# Editing a nanobody against a phosphate ABC transporter substrate-binding protein

The target was the phosphate ABC transporter substrate-binding protein from Zoogloeaceae.

Target sequence: MAIHIVTAEQGHLRQLQRDEAELLFLGRRTTAADGTPVILIDLPAGPIRDRFYLLLTGKNPQQTRAYWSRQVFTGRARPPLEAHSIEQAIEWLLQTPGTVAYLPASNGDARLRVLMRLQ

Starting nanobody, numbered sequentially rather than by an antibody scheme: QVQLQQSGGGLVQAGGSLRLSCAASGRTFSRYNMGWFRQAPGKEREFVGGIRSSDGSTTYADSVRGRFTISRDDAKATVYLQMNSLKPEDTAVYYCATIPKFVTDLSFPYAHIWGQGTQVTVSS

Backbone model:
């Protein structure tokens, strides 16, 4: 299952490098390399989210939970805002430029721009 | 893209009052919820309060509830933080920020665009 990192087509952010995406989704940065502020969207807990974090960060679900527990406890970062569904994530992406999410490649939408592909 | 310009900070004695302003430019103010945050020296940035664009309802951190009031003026695209009964513990750099409309719990904010910050110093 291929996963794409996406934003709204009319958004300013054009692409992301892998290292850049990893830092963003681990809460180590809040802006893209070009200075663009980024708000991240998570999908609901499940196979798509698990595969995304494994492919991007190398963390399994237990490691991801431990990472975020530590970040929240120390006040360093919070996890991305969780949408209730893929459909809601797309709605949020289109409503607010500057948001970024990940979707299965099969959920492609012409109103979205692919920033990065994960295989 | 919206830009936020802050004003109104300064030095004040304990028990005093200040009003901070945060003016939006470039985009419609009504598209965003707005939040106020602060960062004291050596501490992490913390939520102070927020105001919804939909109905003007507000929420506040416990530490400021009853002393601080947030209001908005859509005609001027400005949000205000009225700070009364100020304490030395309120000393911080105060920031306003946009919050996407789909964020429902303002006390857990996912701020997007930030103002430049305004120093507030409360002397004892």
């Amino acid at each position: 299952m291929a996963i794409h990192i996406v934003t709204a087509e009319q958004g300013h952010l054009r692409q992301l490098q892998r290292d850049e995406a990893e830092l963003l989704f681990l809460g180590r940065r809040t802006t893209a390399a070009d200075g663009t502020p980024v708000i991240l969207i998570d999908l609901p807990a499940g196979p798509i989210r698990d595969r995304f974090y494994l492919l991007l960060t190398g963390k399994n679900p237990q490691q991801t939970r431990a990472y975020w527990s530590r970040q929240v406890f120390t006040g360093r970062a919070r996890p991305p805002l969780e949408a209730h569904s893929i459909e809601q994530a797309i709605e949020w992406l289109l409503q607010t430029p500057g948001t970024v999410a990940y979707l299965p490649a099969s959920n492609g939408d012409a109103r979205l721009r692919v920033l990065m592909r994960l295989q | 893209q919206v830009q936020l310009q802050q004003s109104g900070g300064g030095l004040v004695q304990a028990g005093g009052s200040l009003r901070l302003s945060c003016a939006a430019s470039g985009r419609t103010f009504s598209r965003y919820n707005m939040g106020w945050f602060r960062q004291a020296p050596g501490k992490e940035r913390e939520f102070v309060g927020g105001i919804r664009s939909s109905d003007g309802s507000t929420t506040y951190a416990d530490s400021v509830r009853g002393r601080f009031t947030i209001s908005r003026d859509d005609a001027k695209a400005t949000v205000y933080l009225q700070m009364n009964s100020l304490k030395p513990e309120d000393t911080a750099v105060y920031y306003c920020a946009t919050i996407p409309k789909f964020v429902t719990d303002l006390s857990f904010p996912y701020a997007h665009i930030w103002g430049q910050g305004t120093q507030v110093t409360v002397s004892s």

All structures and binding effects described here were computed, and none were measured.

## CDR3 and the target's nonpolar patch

Trial 1 changed binder Phe102 to Met and Val103 to Gln. Phe102 had rested against target Leu81, Trp92, Gln95 and Thr99, while Val103 grazed Leu81. The variant was predicted to bind worse. It had no reliable pose, possibly because the flat ring had suited this patch, and the parent sequence was kept.

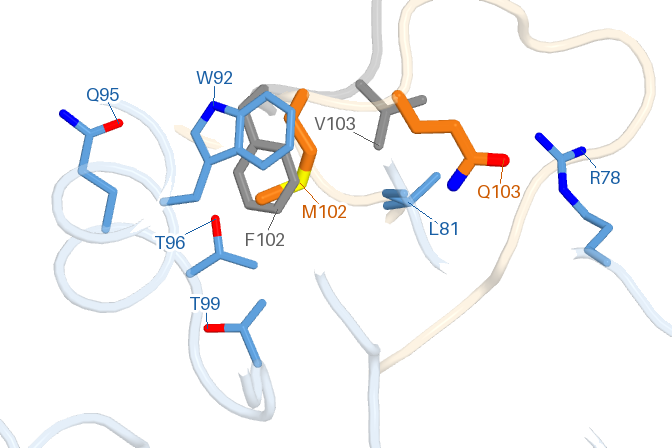
Phe102 to Met and Val103 to Gln near target Leu81 and Trp92, with old side chains gray, new ones orange and target residues blue. Only one of the repeated predictions is pictured each time, with dashes for its possible hydrogen bonds; the text counts only contacts that most of the models share.

Trial 2 changed Tyr110 to Trp and His112 to Leu. Tyr110 had touched target Leu81 and hydrogen-bonded to the Pro79 backbone; His112 had met target Pro37 and Ile39. Following these edits, the modelled complex was more stable, and both were kept. Trp110 lay against target Arg78 and Leu81, Leu112 met target Ile39 and Gly98, and binder Asp105 gained a salt bridge to Arg78. Better nonpolar packing may have outweighed the lost hydrogen bond.

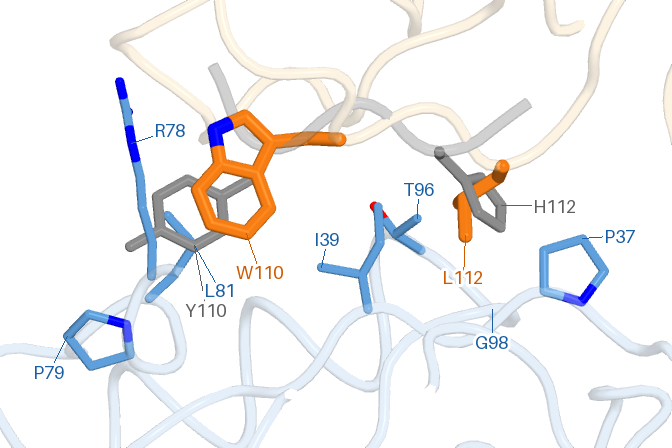
Tyr110 to Trp and His112 to Leu beside target Ile39, Arg78 and Leu81.

Trial 3 evaluated Pro109 to Tyr and Ala111 to Tyr. Pro109 had lacked lasting contacts, and Ala111 had brushed target Pro37 and Ile39. This binder was predicted to bind more strongly and became the parent sequence. Tyr109 reached target Ile39, Arg78 and Leu81 and hydrogen-bonded to the Pro79 backbone, making it a likelier contributor than Tyr111, which only skimmed Pro37. Binder Tyr32 and Leu112 gained target Thr96 and Pro37, respectively, while Trp110 traded target Leu81 for Thr30.

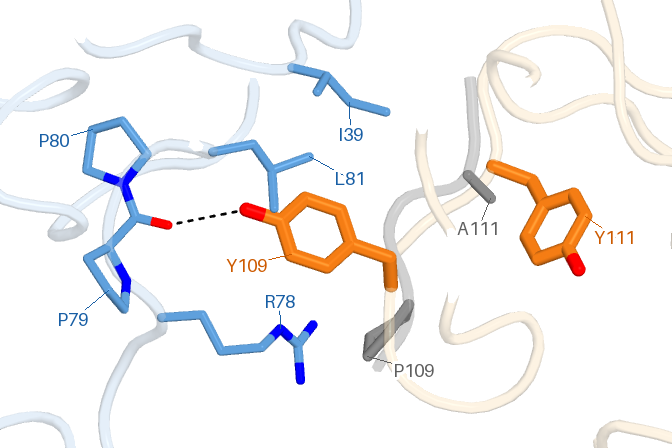
Pro109 to Tyr and Ala111 to Tyr with target Ile39, Arg78, Pro79 and Leu81.

## Positions around target Arg78 and Ile39

Trial 4 altered the binder by Arg31 to Thr and Tyr109 to Ala. Arg31, in CDR1, had touched target Gln95, and Tyr109 had spanned target Ile39, Arg78, Pro79 and Leu81. The predicted grip loosened greatly, and the edits were dropped. No dependable pose emerged, plausibly because alanine could replace neither tyrosine's ring nor its hydroxyl.

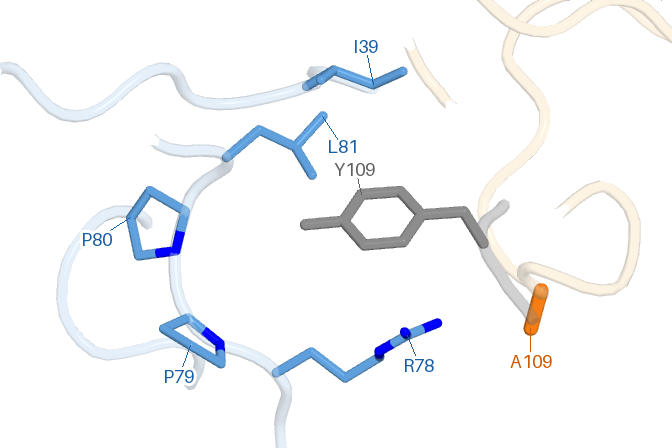
Tyr109 to Ala beside target Ile39, Arg78 and Pro79.

Trial 5 changed Phe102 to Leu and Tyr109 to His. Phe102 had contacted target Ile41, Leu81, Trp92 and Thr99, and Tyr109 had bonded to target Pro79. Computed binding strength shrank sharply. The pose was uncertain, but both smaller side chains may have left gaps.

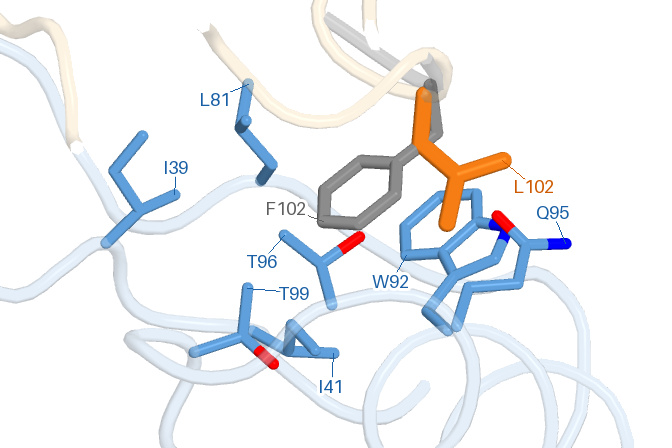
Phe102 to Leu, overlaid on the earlier pose, among target Ile41, Leu81 and Trp92.

Trial 6 changed Phe108 to Gln and Leu112 to Tyr. Phe108 had met target Arg78 through packing and a backbone hydrogen bond; Leu112 had nestled among target Pro37, Val38, Ile39 and Gly98. The variant was predicted to bind far worse. It could not be placed reliably, and tyrosine was perhaps too long for leucine's niche.

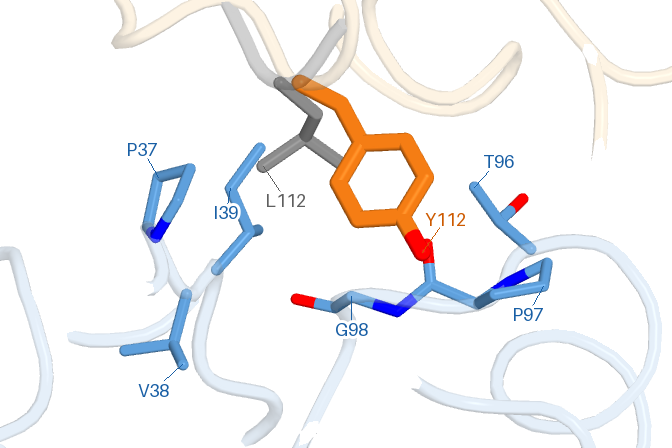
Leu112 to Tyr, overlaid on the earlier pose, near target Pro37, Ile39 and Gly98.

Trial 7 changed Ile99 to Arg and Tyr109 to Ala. Ile99 had only grazed target Ile39, whereas Tyr109 had packed there and around Arg78. Following these edits, the modelled complex was far less stable. No clear pose formed. Losing tyrosine was again a plausible cause, although the added charge could have contributed.

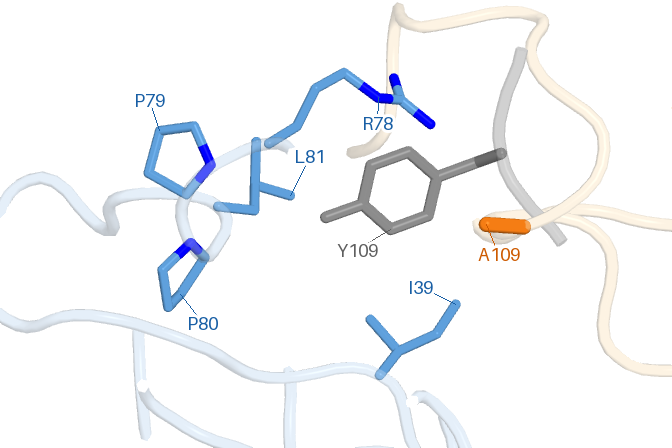
Tyr109 to Ala facing target Arg78, Pro79 and Leu81.

Trial 8 evaluated Phe108 to Trp and Tyr109 to Asp, replacing two rings that had leaned on target Arg78. This binder was predicted to bind far more weakly than the parent sequence. Its placement was unresolved; any attraction between aspartate and Arg78 apparently failed to make up for lost packing.

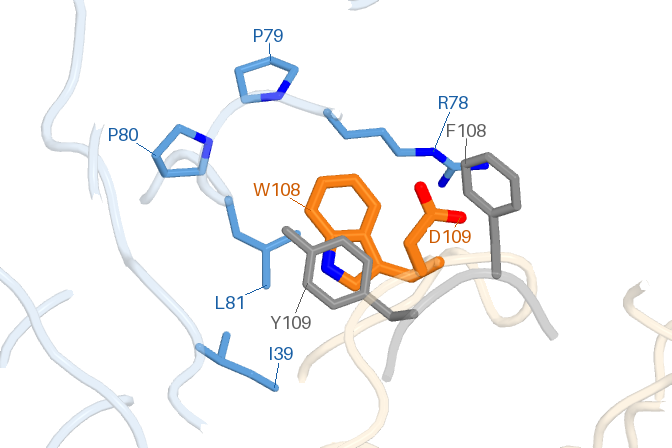
Phe108 to Trp and Tyr109 to Asp near target Arg78 and Leu81.

Trial 9 altered the binder by Phe108 to Trp and Leu112 to Trp. The old residues had touched target Arg78 and the Pro37 niche, respectively. The computed grip loosened greatly, leaving the parent sequence from trial 3 in place. With no trustworthy pose, crowding at binder position 112 was only a suspicion.

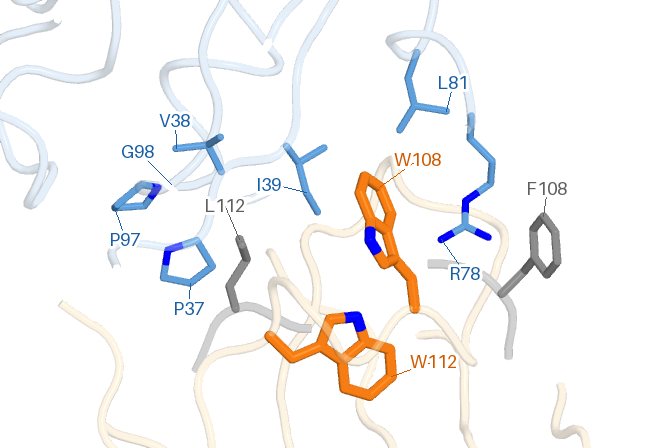
Phe108 to Trp and Leu112 to Trp, overlaid on the earlier pose, with target Pro37, Ile39 and Arg78.

## CDR1, CDR2 and neighboring CDR3 positions

Trial 10 changed Arg27 to Gly, Arg31 to Ile and Tyr111 to Ile. Arg27 had lacked steady contacts, Arg31 had touched target Gln95, and Tyr111 had skimmed target Pro37. Predicted binding strength grew, and all three were kept. Ile31 still met Gln95, and Ile111 brushed target Pro37 and Ile39. Trp110 regained target Leu81, but binder Tyr32 and Phe108 lost packing, and Tyr109 lost its bond to target Pro79. These mixed shifts did not explain the gain.

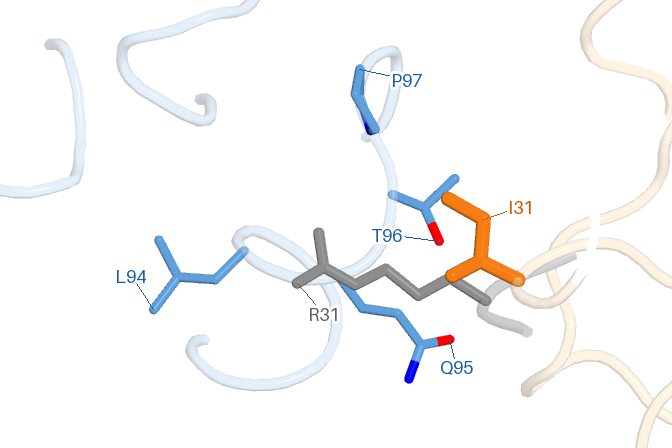
Arg31 to Ile beside target Gln95 and Thr96.

Trial 11 changed Arg52 to Ser and Ser53 to Ala in CDR2, plus Ile99 to Gln. None had touched the target consistently. The variant was predicted to bind better and became the parent sequence. The new residues made no lasting contacts either, so the reason remained unclear.

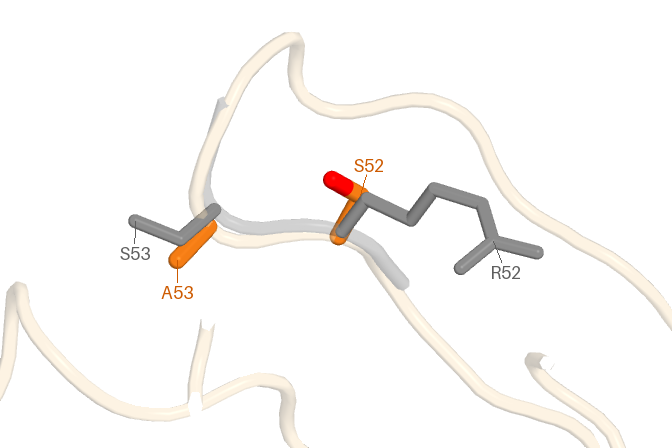
Arg52 to Ser and Ser53 to Ala, with no target residue close enough to draw.

Trial 12 changed Ile31 to Arg, Tyr109 to Asp and Leu112 to Asp. Ile31 had met target Gln95, and Leu112 target Ile39 and Gly98. Tyr109 by now lay against target Arg78 and hydrogen-bonded to its backbone. Following these edits, the modelled complex was far less stable. It lacked a convincing pose, perhaps because burying carboxylates against nonpolar surface is costly.

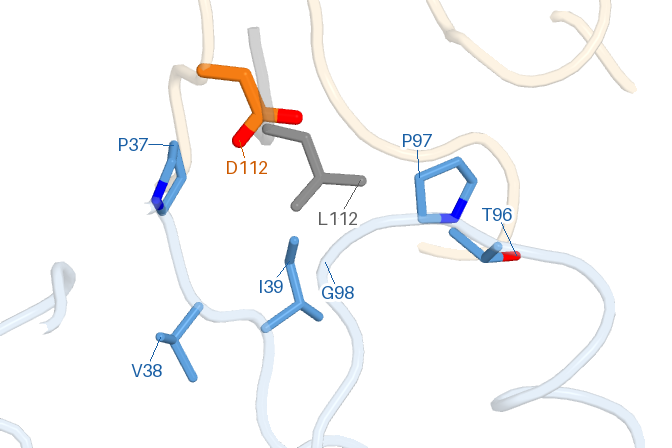
Leu112 to Asp near target Pro37, Ile39 and Gly98.

Trial 13 evaluated Pro100 to His and Tyr109 to Asn. Pro100 had sat against target Ile39 and Thr96, and Tyr109 against target Arg78. This binder was predicted to bind far more weakly. No firm pose emerged; losing proline's rigidity, tyrosine's ring or both could have unsettled CDR3.

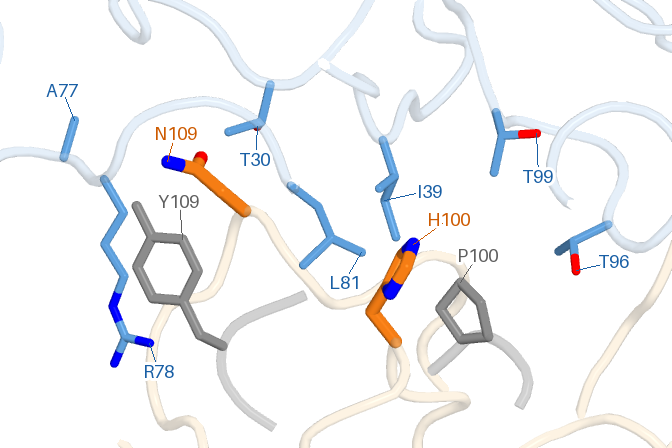
Pro100 to His and Tyr109 to Asn, overlaid on the earlier pose, with target Ile39, Arg78 and Thr96.

Trial 14 altered the binder by Ile31 to Val, Tyr32 to Arg and Ser107 to Gln. Ile31 had touched target Gln95, Tyr32 was back against target Thr96, and Ser107 had grazed target Arg78. The predicted grip loosened greatly, so the parent sequence from trial 11 stood. Without a reliable pose, no single cause could be identified.

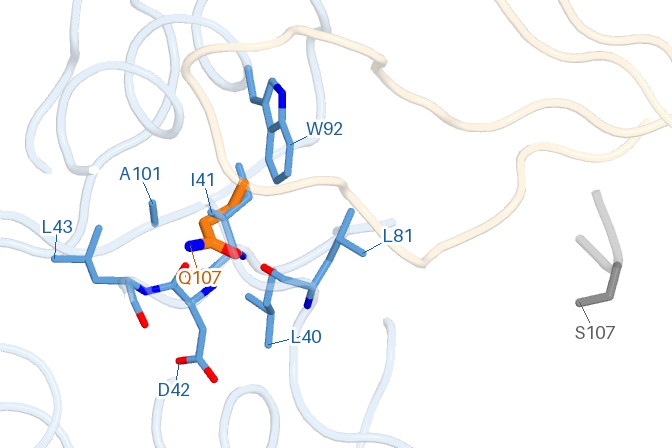
Ser107 to Gln, overlaid on the earlier pose, with target Ile41, Leu81 and Trp92.

## The flanks and center of the CDR3 contact

Trial 15 changed Phe108 to Trp and Ile113 to His, both then without steady target contacts. Computed binding strength grew, and both edits were kept. Trp108 made no lasting contact and His113 merely brushed target Pro37, but Ser107 gained a hydrogen bond to target Arg78 and Leu112 regained target Pro37. The benefit may have come through loop shape. It also suggested that Trp108's partner edits had driven the losses in trials 8 and 9.

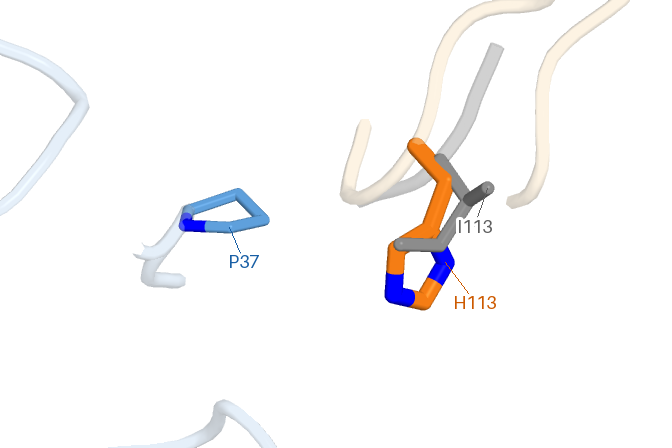
Ile113 to His beside target Pro37.

Trial 16 changed Phe102 to Tyr and Ser107 to Glu. Phe102 had touched target Leu81, Trp92 and Thr99, and Ser107 had bonded to target Arg78. The variant was predicted to bind far worse. Its pose was uncertain. The added hydroxyl may have suited the patch poorly, or glutamate may have been too long to replace serine.

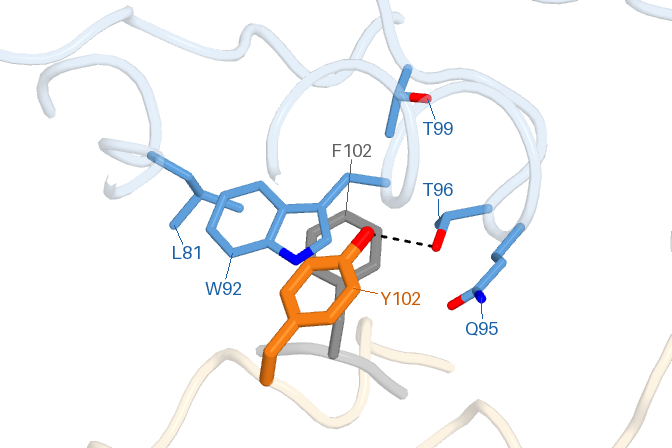
Phe102 to Tyr near target Leu81, Trp92 and Thr99.

Trial 17 paired Phe102 to Tyr, at the same patch, with Leu112 to Gly. Leu112 had contacted target Pro37, Val38, Ile39 and Gly98. Following these edits, the modelled complex was far less stable. Again no dependable pose formed, adding suspicion on the hydroxyl, although losing leucine's side chain could have sufficed.

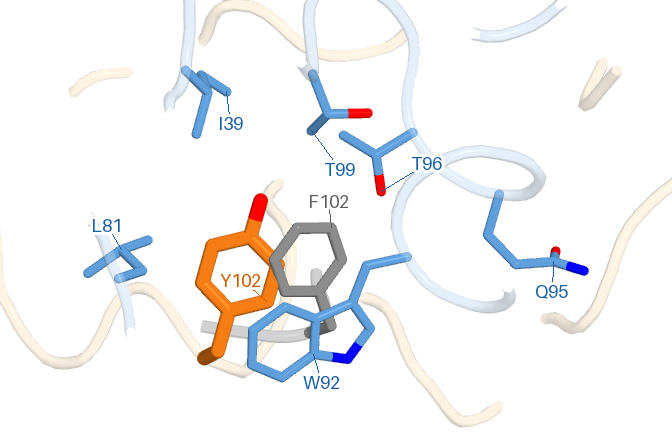
Phe102 to Tyr with target Ile39, Leu81 and Trp92.

Trial 18 evaluated Tyr32 to Met, Tyr109 to Arg and Trp110 to Tyr. Tyr32 had touched target Thr96, Tyr109 target Arg78, and Trp110 target Ile39, Arg78 and Leu81. This binder was predicted to bind far more weakly than the parent sequence. Met32 lost contact, and Arg109 touched Arg78 without the backbone hydrogen bond. Binder Tyr110 and Ser107 no longer held Arg78, and Leu112 lost target Pro37 and Val38. Charge repulsion and a smaller ring may together have displaced the loop.

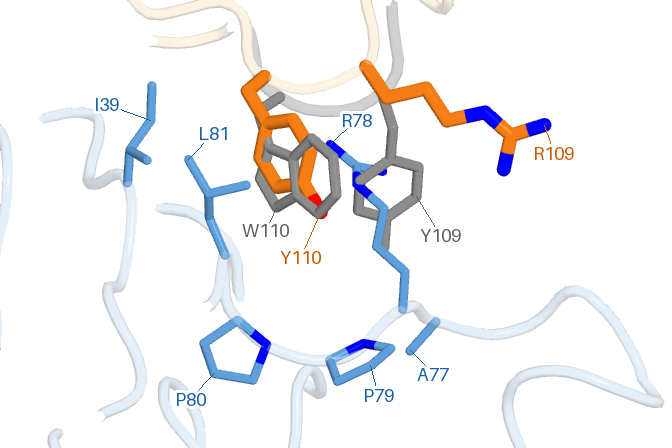
Tyr109 to Arg and Trp110 to Tyr beside target Ile39, Arg78 and Leu81.

## The whole interface

The best design came from trial 15 and also carried the edits of trials 2, 3, 10 and 11. It was predicted to bind far better than the start, with a confidently modelled interface.

Final sequence: QVQLQQSGGGLVQAGGSLRLSCAASGGTFSIYNMGWFRQAPGKEREFVGGISASDGSTTYADSVRGRFTISRDDAKATVYLQMNSLKPEDTAVYYCATQPKFVTDLSWYWILHWGQGTQVTVSS

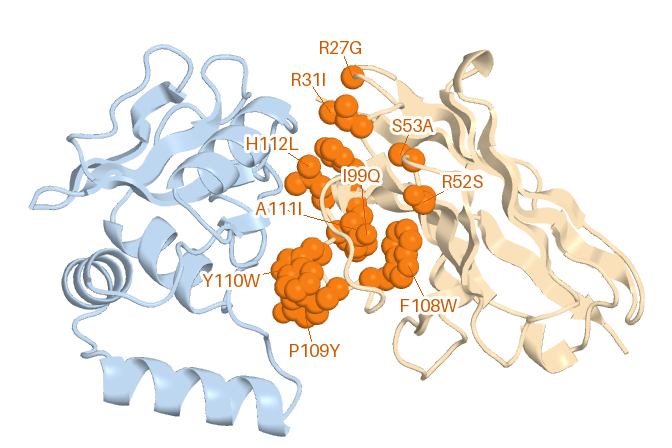
The final complex, with the target pale blue, the binder pale orange and side chains that differ from the start as orange spheres.

The predictions favored a largely nonpolar CDR3 face: Pro100 against target Ile39 and Thr96, a plain phenyl ring at 102 against target Leu81, Trp92 and Thr99, and a medium-sized aliphatic Leu112 among target Pro37, Val38, Ile39 and Gly98. Around target Arg78, they favored neutral partners, with Tyr109 and Trp110 supplying aromatic packing and Ser107 and Tyr109 supplying hydrogen bonds. At the edge, binder Gln1, Ile31 and Tyr32 met target His12, Gln95 and Thr96, respectively.

The predictions disfavored variants with Met, Leu or Tyr at binder position 102, smaller or charged replacements for Tyr109, or a large aromatic, Asp or Gly at 112. Variants that added acidic residues near target Arg78 also fared poorly. Because every trial combined edits, each of these preferences remained an inference.